# Minibinder design against a Flavobacteriaceae DUF1508 domain-containing protein

Target sequence: MTLIKLYKDKFEKYSFFVKVNHQIIFFSRPYASKYKCIEKINFYRAHCRLDKNYKRLKADCGSYYFVYCNHLNGEEIGMSESYLDANTMEHSITQMRMIKINMDTQVYAI

Starting design: MMSKAEIIKALMRMVEELMKIAYENEESEAGQDAYHNLSKILITLQDWLEEEEEREEEEEEEEEQ

Modelled complex:
């Protein structure tokens, strides 16, 4: 089961995260407004299948992660958790790309 | 002895205090990076707490049936 959840912190910043089978696989940047955060949720949902928006990276410590971007303007929307190997990272990217098939949107506030 | 939920909530309060410091220094890249990383930790703790509360509610409903 895949979920997109909206999160508001005490400093009035809004983020969303993607959760698959009880694991958070993706965290957005914190945005200054709810409207902006929802706009980024909608962008992700509309373009989630486009592989060009997933930037695959390897950290200095050797772990793998991806960044989700709008490839047309370079805007970074968020980043994944860390993975020990590239195959696990690619599996999570596949889960992100399949979101339209199995997703509900939920809104949470602190 | 603190329950799991009480421990999670205590950790969340500590993370929020660090986020306040990061927010006060957000003009620097170090402050912005710290804020983002602490936000990920807080989101994770909040999600963990919510799952524990949902699990407890489901168990109580099943026992009452």
């Amino acid at each position: 089961m895949t979920l997109i959840k909206l999160y508001k912190d005490k400093f009035e910043k809004y983020s969303f995260f993607v959760k698959v089978n009880h694991q958070i696989i993706f965290f957005s940047r914190p945005y200054a407004s709810k409207y902006k955060c929802i706009e980024k949720i909608n962008f992700y949902r509309a373009h989630c299948r486009l592989d060009k928006n997933y930037k695959r990276l390897k950290a200095d410590c050797g772990s793998y992660y991806f960044v989700y971007c709008n490839h047309l303007n370079g805007e970074e929307i968020g980043m994944s958790e860390s993975y020990l190997d590239a195959n696990t990272m690619e599996h999570s990217i596949t889960q992100m790309r399949m979101i339209k098939i199995n997703m509900d949107t939920q809104v949470y506030a602190i | 002895m603190m329950s799991k939920a009480e421990i999670i909530k205590a950790l969340m309060r500590m993370v929020e205090e660090l986020m306040k410091i990061a927010y006060e220094n957000e003009e620097s890249e170090a402050g912005q990076d710290a804020y983002h990383n602490l936000s990920k930790i807080l989101i994770t703790l909040q999600d963990w707490l919510e799952e524990e509360e949902e699990r407890e509610e489901e168990e109580e409903e099943e026992e009452e049936q």

All structures here are computed models, and every binding outcome is a prediction drawn from them rather than a measurement.

## The second helix and target Phe27

The first variant carries Trp48Glu, and predicted affinity rises. Neither residue at this second-helix position keeps a steady contact with the target, so direct contacts do not explain the gain. Elsewhere, binder His36 picks up target Arg29, while binder Glu50 leaves target Tyr108. This variant becomes the working design.

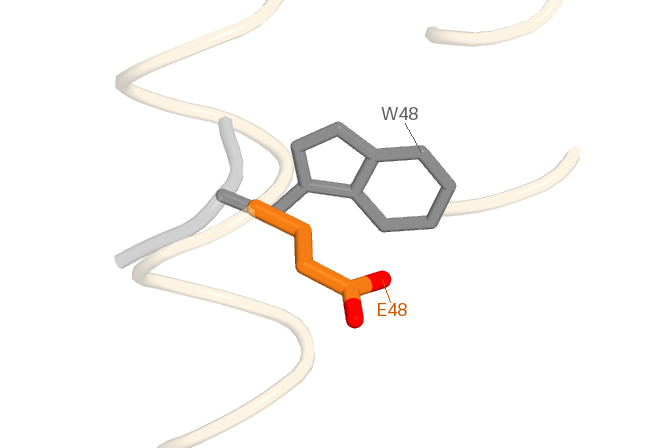
Trp48Glu, with the old side chain in gray and the new in orange; target residues, blue in the close-ups, are too distant to appear here. Throughout, dashed lines are the polar contacts of just the one model drawn; only those that persist from model to model count as bonds in the text.

With Lys40Arg, predicted affinity rises again. Arginine lies against target Phe27 and Met79 just as lysine does, and binder Tyr23 gains a contact with target Lys13. The broad guanidinium group may cover these nonpolar residues better, though its unchanged partners leave that uncertain. Arg40 is carried forward.

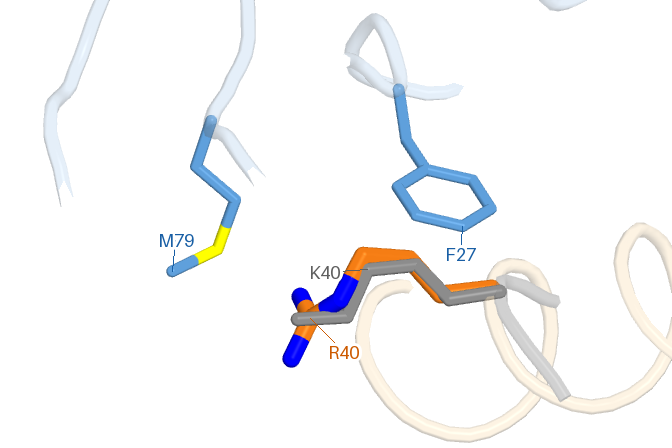
Lys40Arg beside target Phe27 and Met79.

Arg40Tyr makes predicted affinity fall sharply. The model no longer places the binder reliably, so there are no new contacts to interpret. A rigid ring may be unable to follow arginine's path along target Phe27 and Met79.

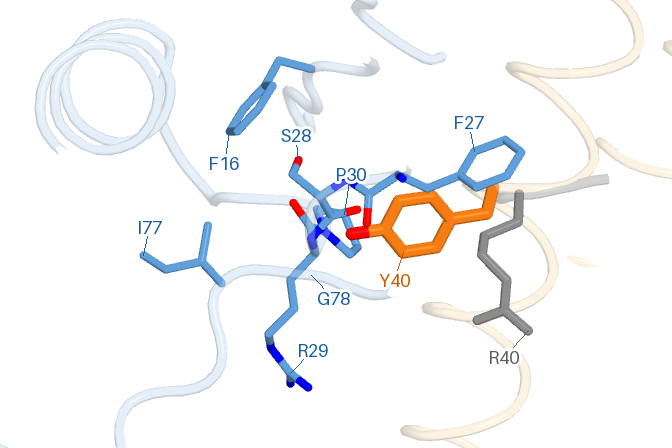
Arg40Tyr laid onto the earlier design's pose, near target Phe27, Ser28, Arg29, Pro30 and Gly78.

One helical turn along, Thr44Leu is inferior to the working design by the computed score. Threonine only grazes target Ile24 and Phe27, whereas leucine rests against both. However, binder Tyr23 loses target Lys13, and binder Glu51 loses its hydrogen bond to target His22. The added bulk may nudge the binder away from contacts at both ends of the interface.

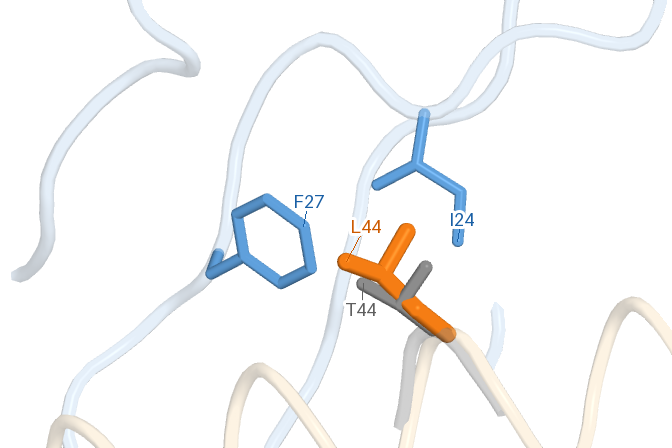
Thr44Leu with target Ile24 and Phe27.

## Polar contacts at target Lys5 and Asp9

Predicted affinity falls steeply with Glu50Val. In the working design, this glutamate forms a salt bridge with target Lys5; with valine, no dependable complex emerges. Losing the charge pair is a plausible cause, and valine's low helix propensity could contribute.

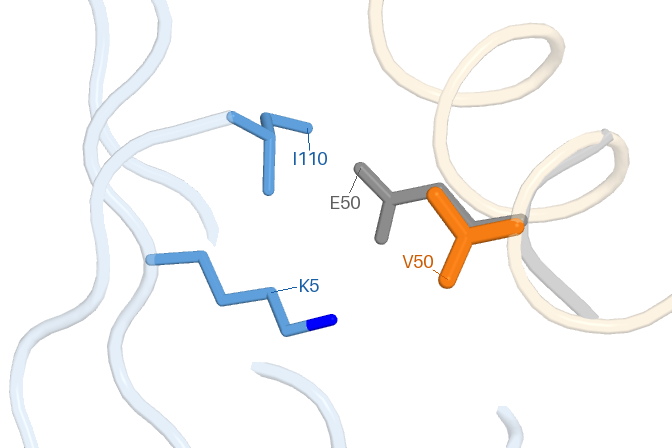
Glu50Val overlaid on the earlier design's pose, with target Lys5 and Ile110.

Tyr35Arg is far inferior by the computed score. Tyrosine hydrogen-bonds to target Asp9 and nestles among target Phe11, Lys13 and Pro30, while arginine merely brushes Pro30. The salt bridge from binder Glu26 to target Lys13 also goes, as does the contact of binder His36 with target Arg29. This site appears to need the combination of a flat ring and a hydroxyl.

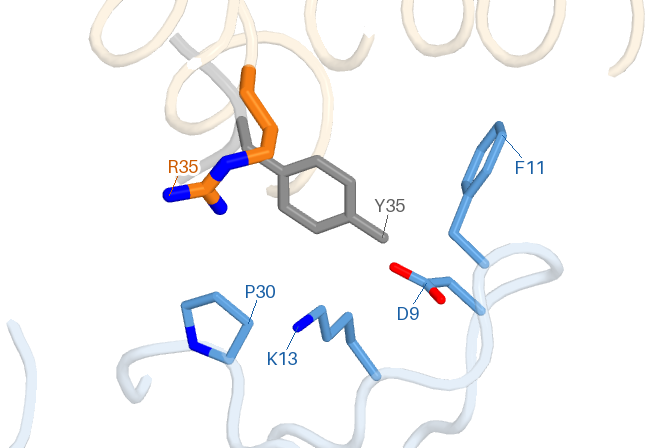
Tyr35Arg among target Asp9, Phe11, Lys13 and Pro30.

## The surface around target Met79 and Pro30

Arg40Met leaves predicted affinity about level. Methionine retains the contacts with target Phe27 and Met79, and binder His36 now reaches Met79 too. This suggests that a long, flexible side chain can serve here without a positive charge. The working design keeps arginine.

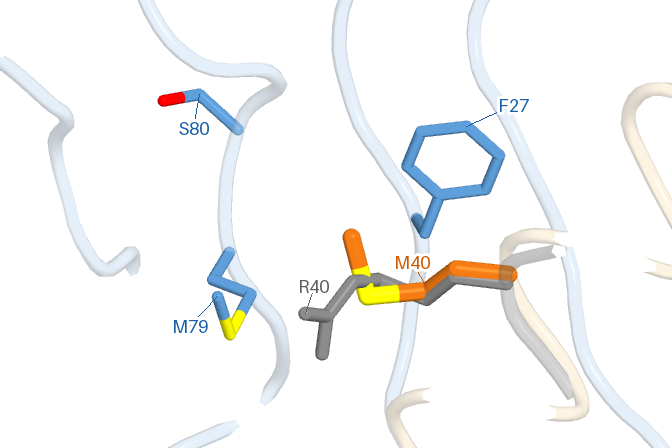
Arg40Met with target Phe27, Met79 and Ser80.

For Arg40Phe, predicted affinity falls a long way. The ring keeps target Phe27 but exchanges Met79 for Glu81. Binder His36 gains contacts with target Phe27 and Ser28, including a hydrogen bond to the latter's backbone. Meanwhile, binder Leu42 loses target Tyr7, binder Ile43 loses target Phe27, and binder Glu51 loses target His22. The ring seems to unseat the helix, so hydrophobicity alone is probably insufficient at position 40.

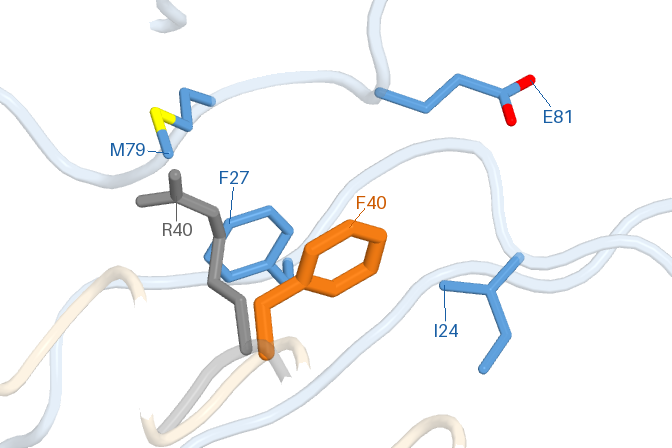
Arg40Phe near target Ile24, Phe27, Met79 and Glu81.

His36Phe is superior by the computed score. Histidine touches target Arg29 and Pro30; phenylalanine keeps both and extends to Ser28, Gly78 and Met79. The larger, nonpolar ring probably fills this surface more completely, without polar atoms that need partners. Phe36 joins Glu48 and Arg40 in the working design.

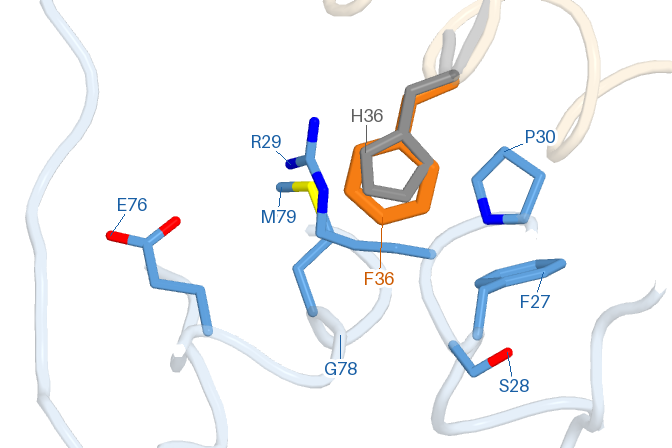
His36Phe against target Ser28, Arg29, Pro30, Gly78 and Met79.

Ser39Arg brings a large fall in predicted affinity. Serine only skims target Ser15. Arginine lies against target Tyr7 and Pro30, forms a salt bridge with Asp9, and hydrogen-bonds to Ser15 and the Lys13 backbone. Yet binder Tyr23, Glu26 and Tyr35 all lose their contacts with target Lys13. The long cation likely crowds this lysine out of its arrangement, costing more than the new bonds return.

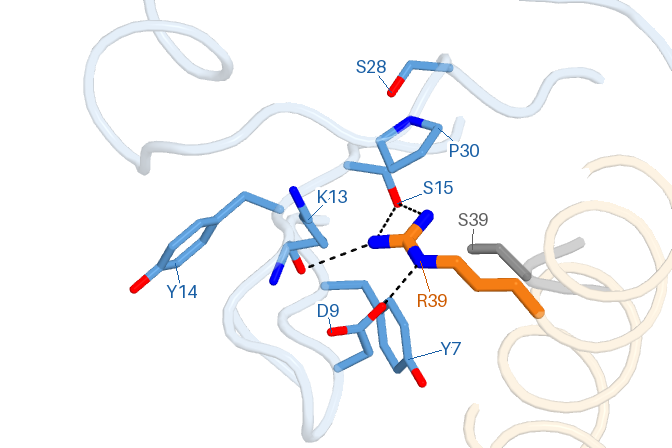
Ser39Arg among target Tyr7, Asp9, Lys13, Ser15 and Pro30.

## Positions away from the target

Glu57Ala produces no appreciable change in predicted affinity. This position lies late in the second helix, where neither side chain engages the target steadily. Glu57 stays.

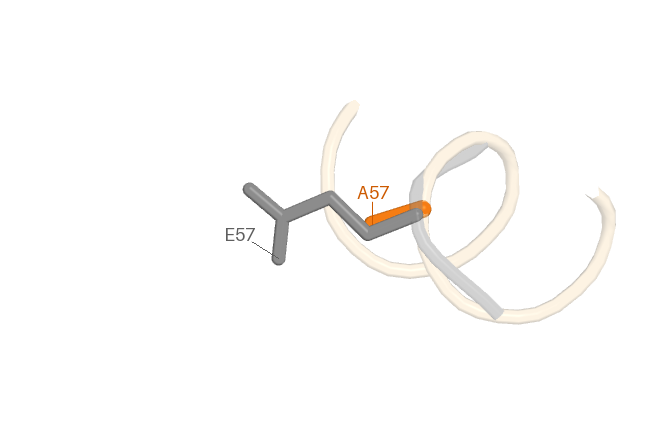
Glu57Ala, with no target residue close enough to draw.

In the first helix, Met14Glu is on a par with the working design by the computed score. Neither residue has a lasting target contact, which may explain why even a new charge matters so little. Met14 is retained.

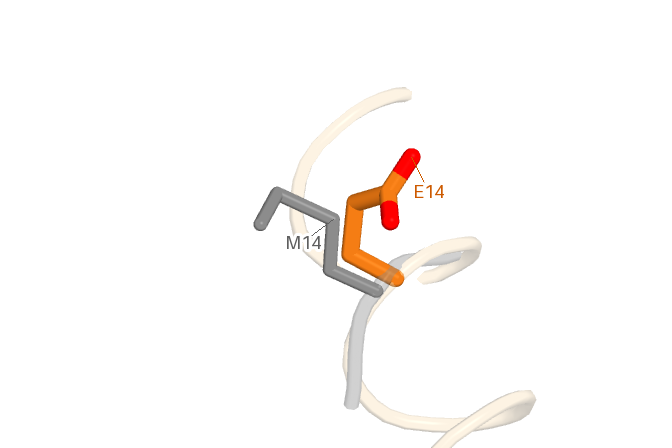
Met14Glu, with no target residue in drawing range.

## The patches at target Phe27, Phe11 and Pro30

Arg40Tyr, now tested alongside binder Phe36, makes predicted affinity fall sharply. This time a pose is available: tyrosine touches target Phe27 but lacks arginine's contact with Met79. Binder Phe36 trades target Gly78 for Phe27, binder Ile43 loses target Phe27, and binder Tyr23 loses target Lys13. As with phenylalanine, a ring at position 40 appears to disturb its neighbors' packing.

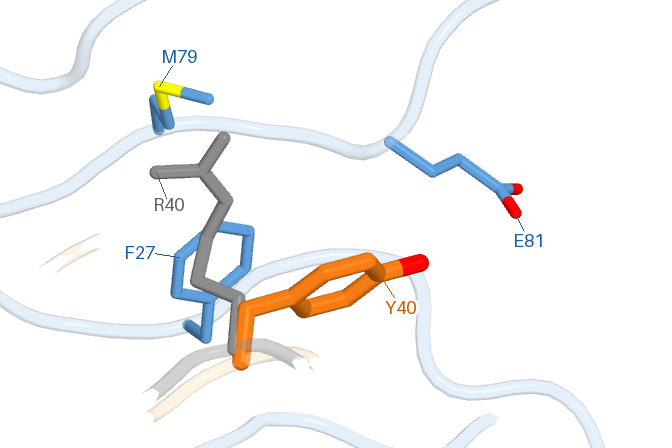
Arg40Tyr with target Phe27, Met79 and Glu81.

The Arg40Ala variant is much inferior by the computed score, and its placement on the target is uncertain. A methyl group presumably cannot span target Phe27 and Met79. Taken together, the variants at this position suggest a need for both reach and flexibility.

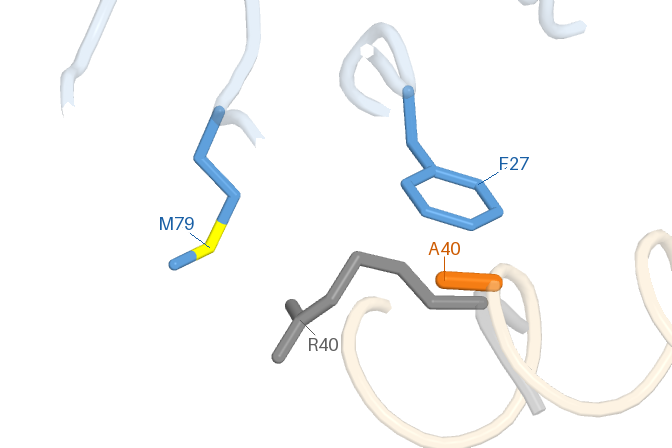
Arg40Ala superimposed on the earlier design's pose, beside target Phe27 and Met79.

Predicted affinity holds roughly steady with Tyr23Lys, in the first helix. Tyrosine rests on target Phe11 and Lys13. Lysine preserves the Phe11 contact, probably through its aliphatic stem, but brings a like charge near Lys13. Solvent may screen that repulsion. The working design keeps Tyr23.

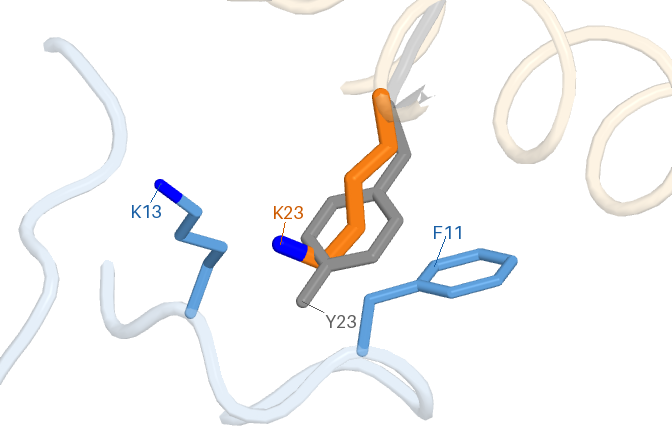
Tyr23Lys next to target Phe11 and Lys13.

With Phe36Gln, predicted affinity falls heavily. Glutamine holds only target Pro30, giving up Ser28, Arg29, Gly78 and Met79, and binder Met19 loses target Phe11. A flexible polar amide seems a poor replacement for the ring's broad face.

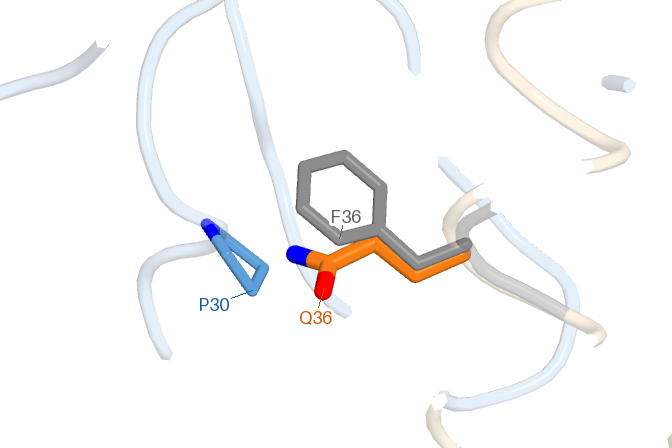
Phe36Gln beside target Pro30, with the old binder laid onto the new pose.

## The complete interface

The best design overall combines Trp48Glu + Lys40Arg + His36Phe. Its predicted affinity is far above that of the starting design, and its interface is modeled with confidence.

Final design: MMSKAEIIKALMRMVEELMKIAYENEESEAGQDAYFNLSRILITLQDELEEEEEREEEEEEEEEQ

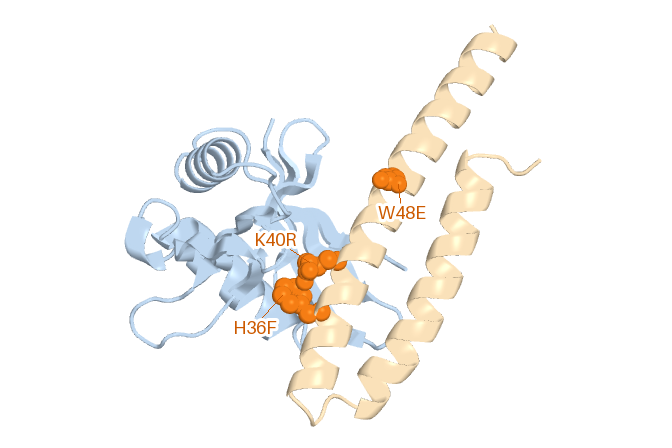
The final complex, with the target in pale blue, the binder in pale orange and the side chains that differ from the start as orange spheres.

The predictions favor a binder whose second helix carries most of the interface. They prefer tyrosine at position 35, bonded to target Asp9, and phenylalanine at 36, spread between target Pro30 and Met79. Position 40 does best with a long, flexible side chain across target Phe27 and Met79: arginine or methionine, with lysine behind arginine. Binder Leu42 and Ile43 supply nonpolar contacts to target Tyr7, with Ile43 also reaching Phe17 and Phe27, though neither position was varied.

Acidic binder residues meet the target's lysines in the final model: Glu16 pairs with Lys10, Glu26 with Lys13, Asp47 with Lys5 and Lys19, and Glu51 with Lys19. These pairs were not tested directly. Binder Glu50 appears worth keeping given the valine result, although its salt bridge is absent from the final model. The first helix covers target Phe11 with Met19, Lys20 and Tyr23, the last of which tolerates lysine. Away from the target, positions 14 and 57 accept the substitutions tried, and glutamate is favored over tryptophan at 48.

The predictions argue against aromatic rings or alanine at binder position 40, arginine at 35 and glutamine at 36. They also favor keeping the small Ser39 and Thr44, where the larger side chains tried add local contacts at the expense of others across the interface.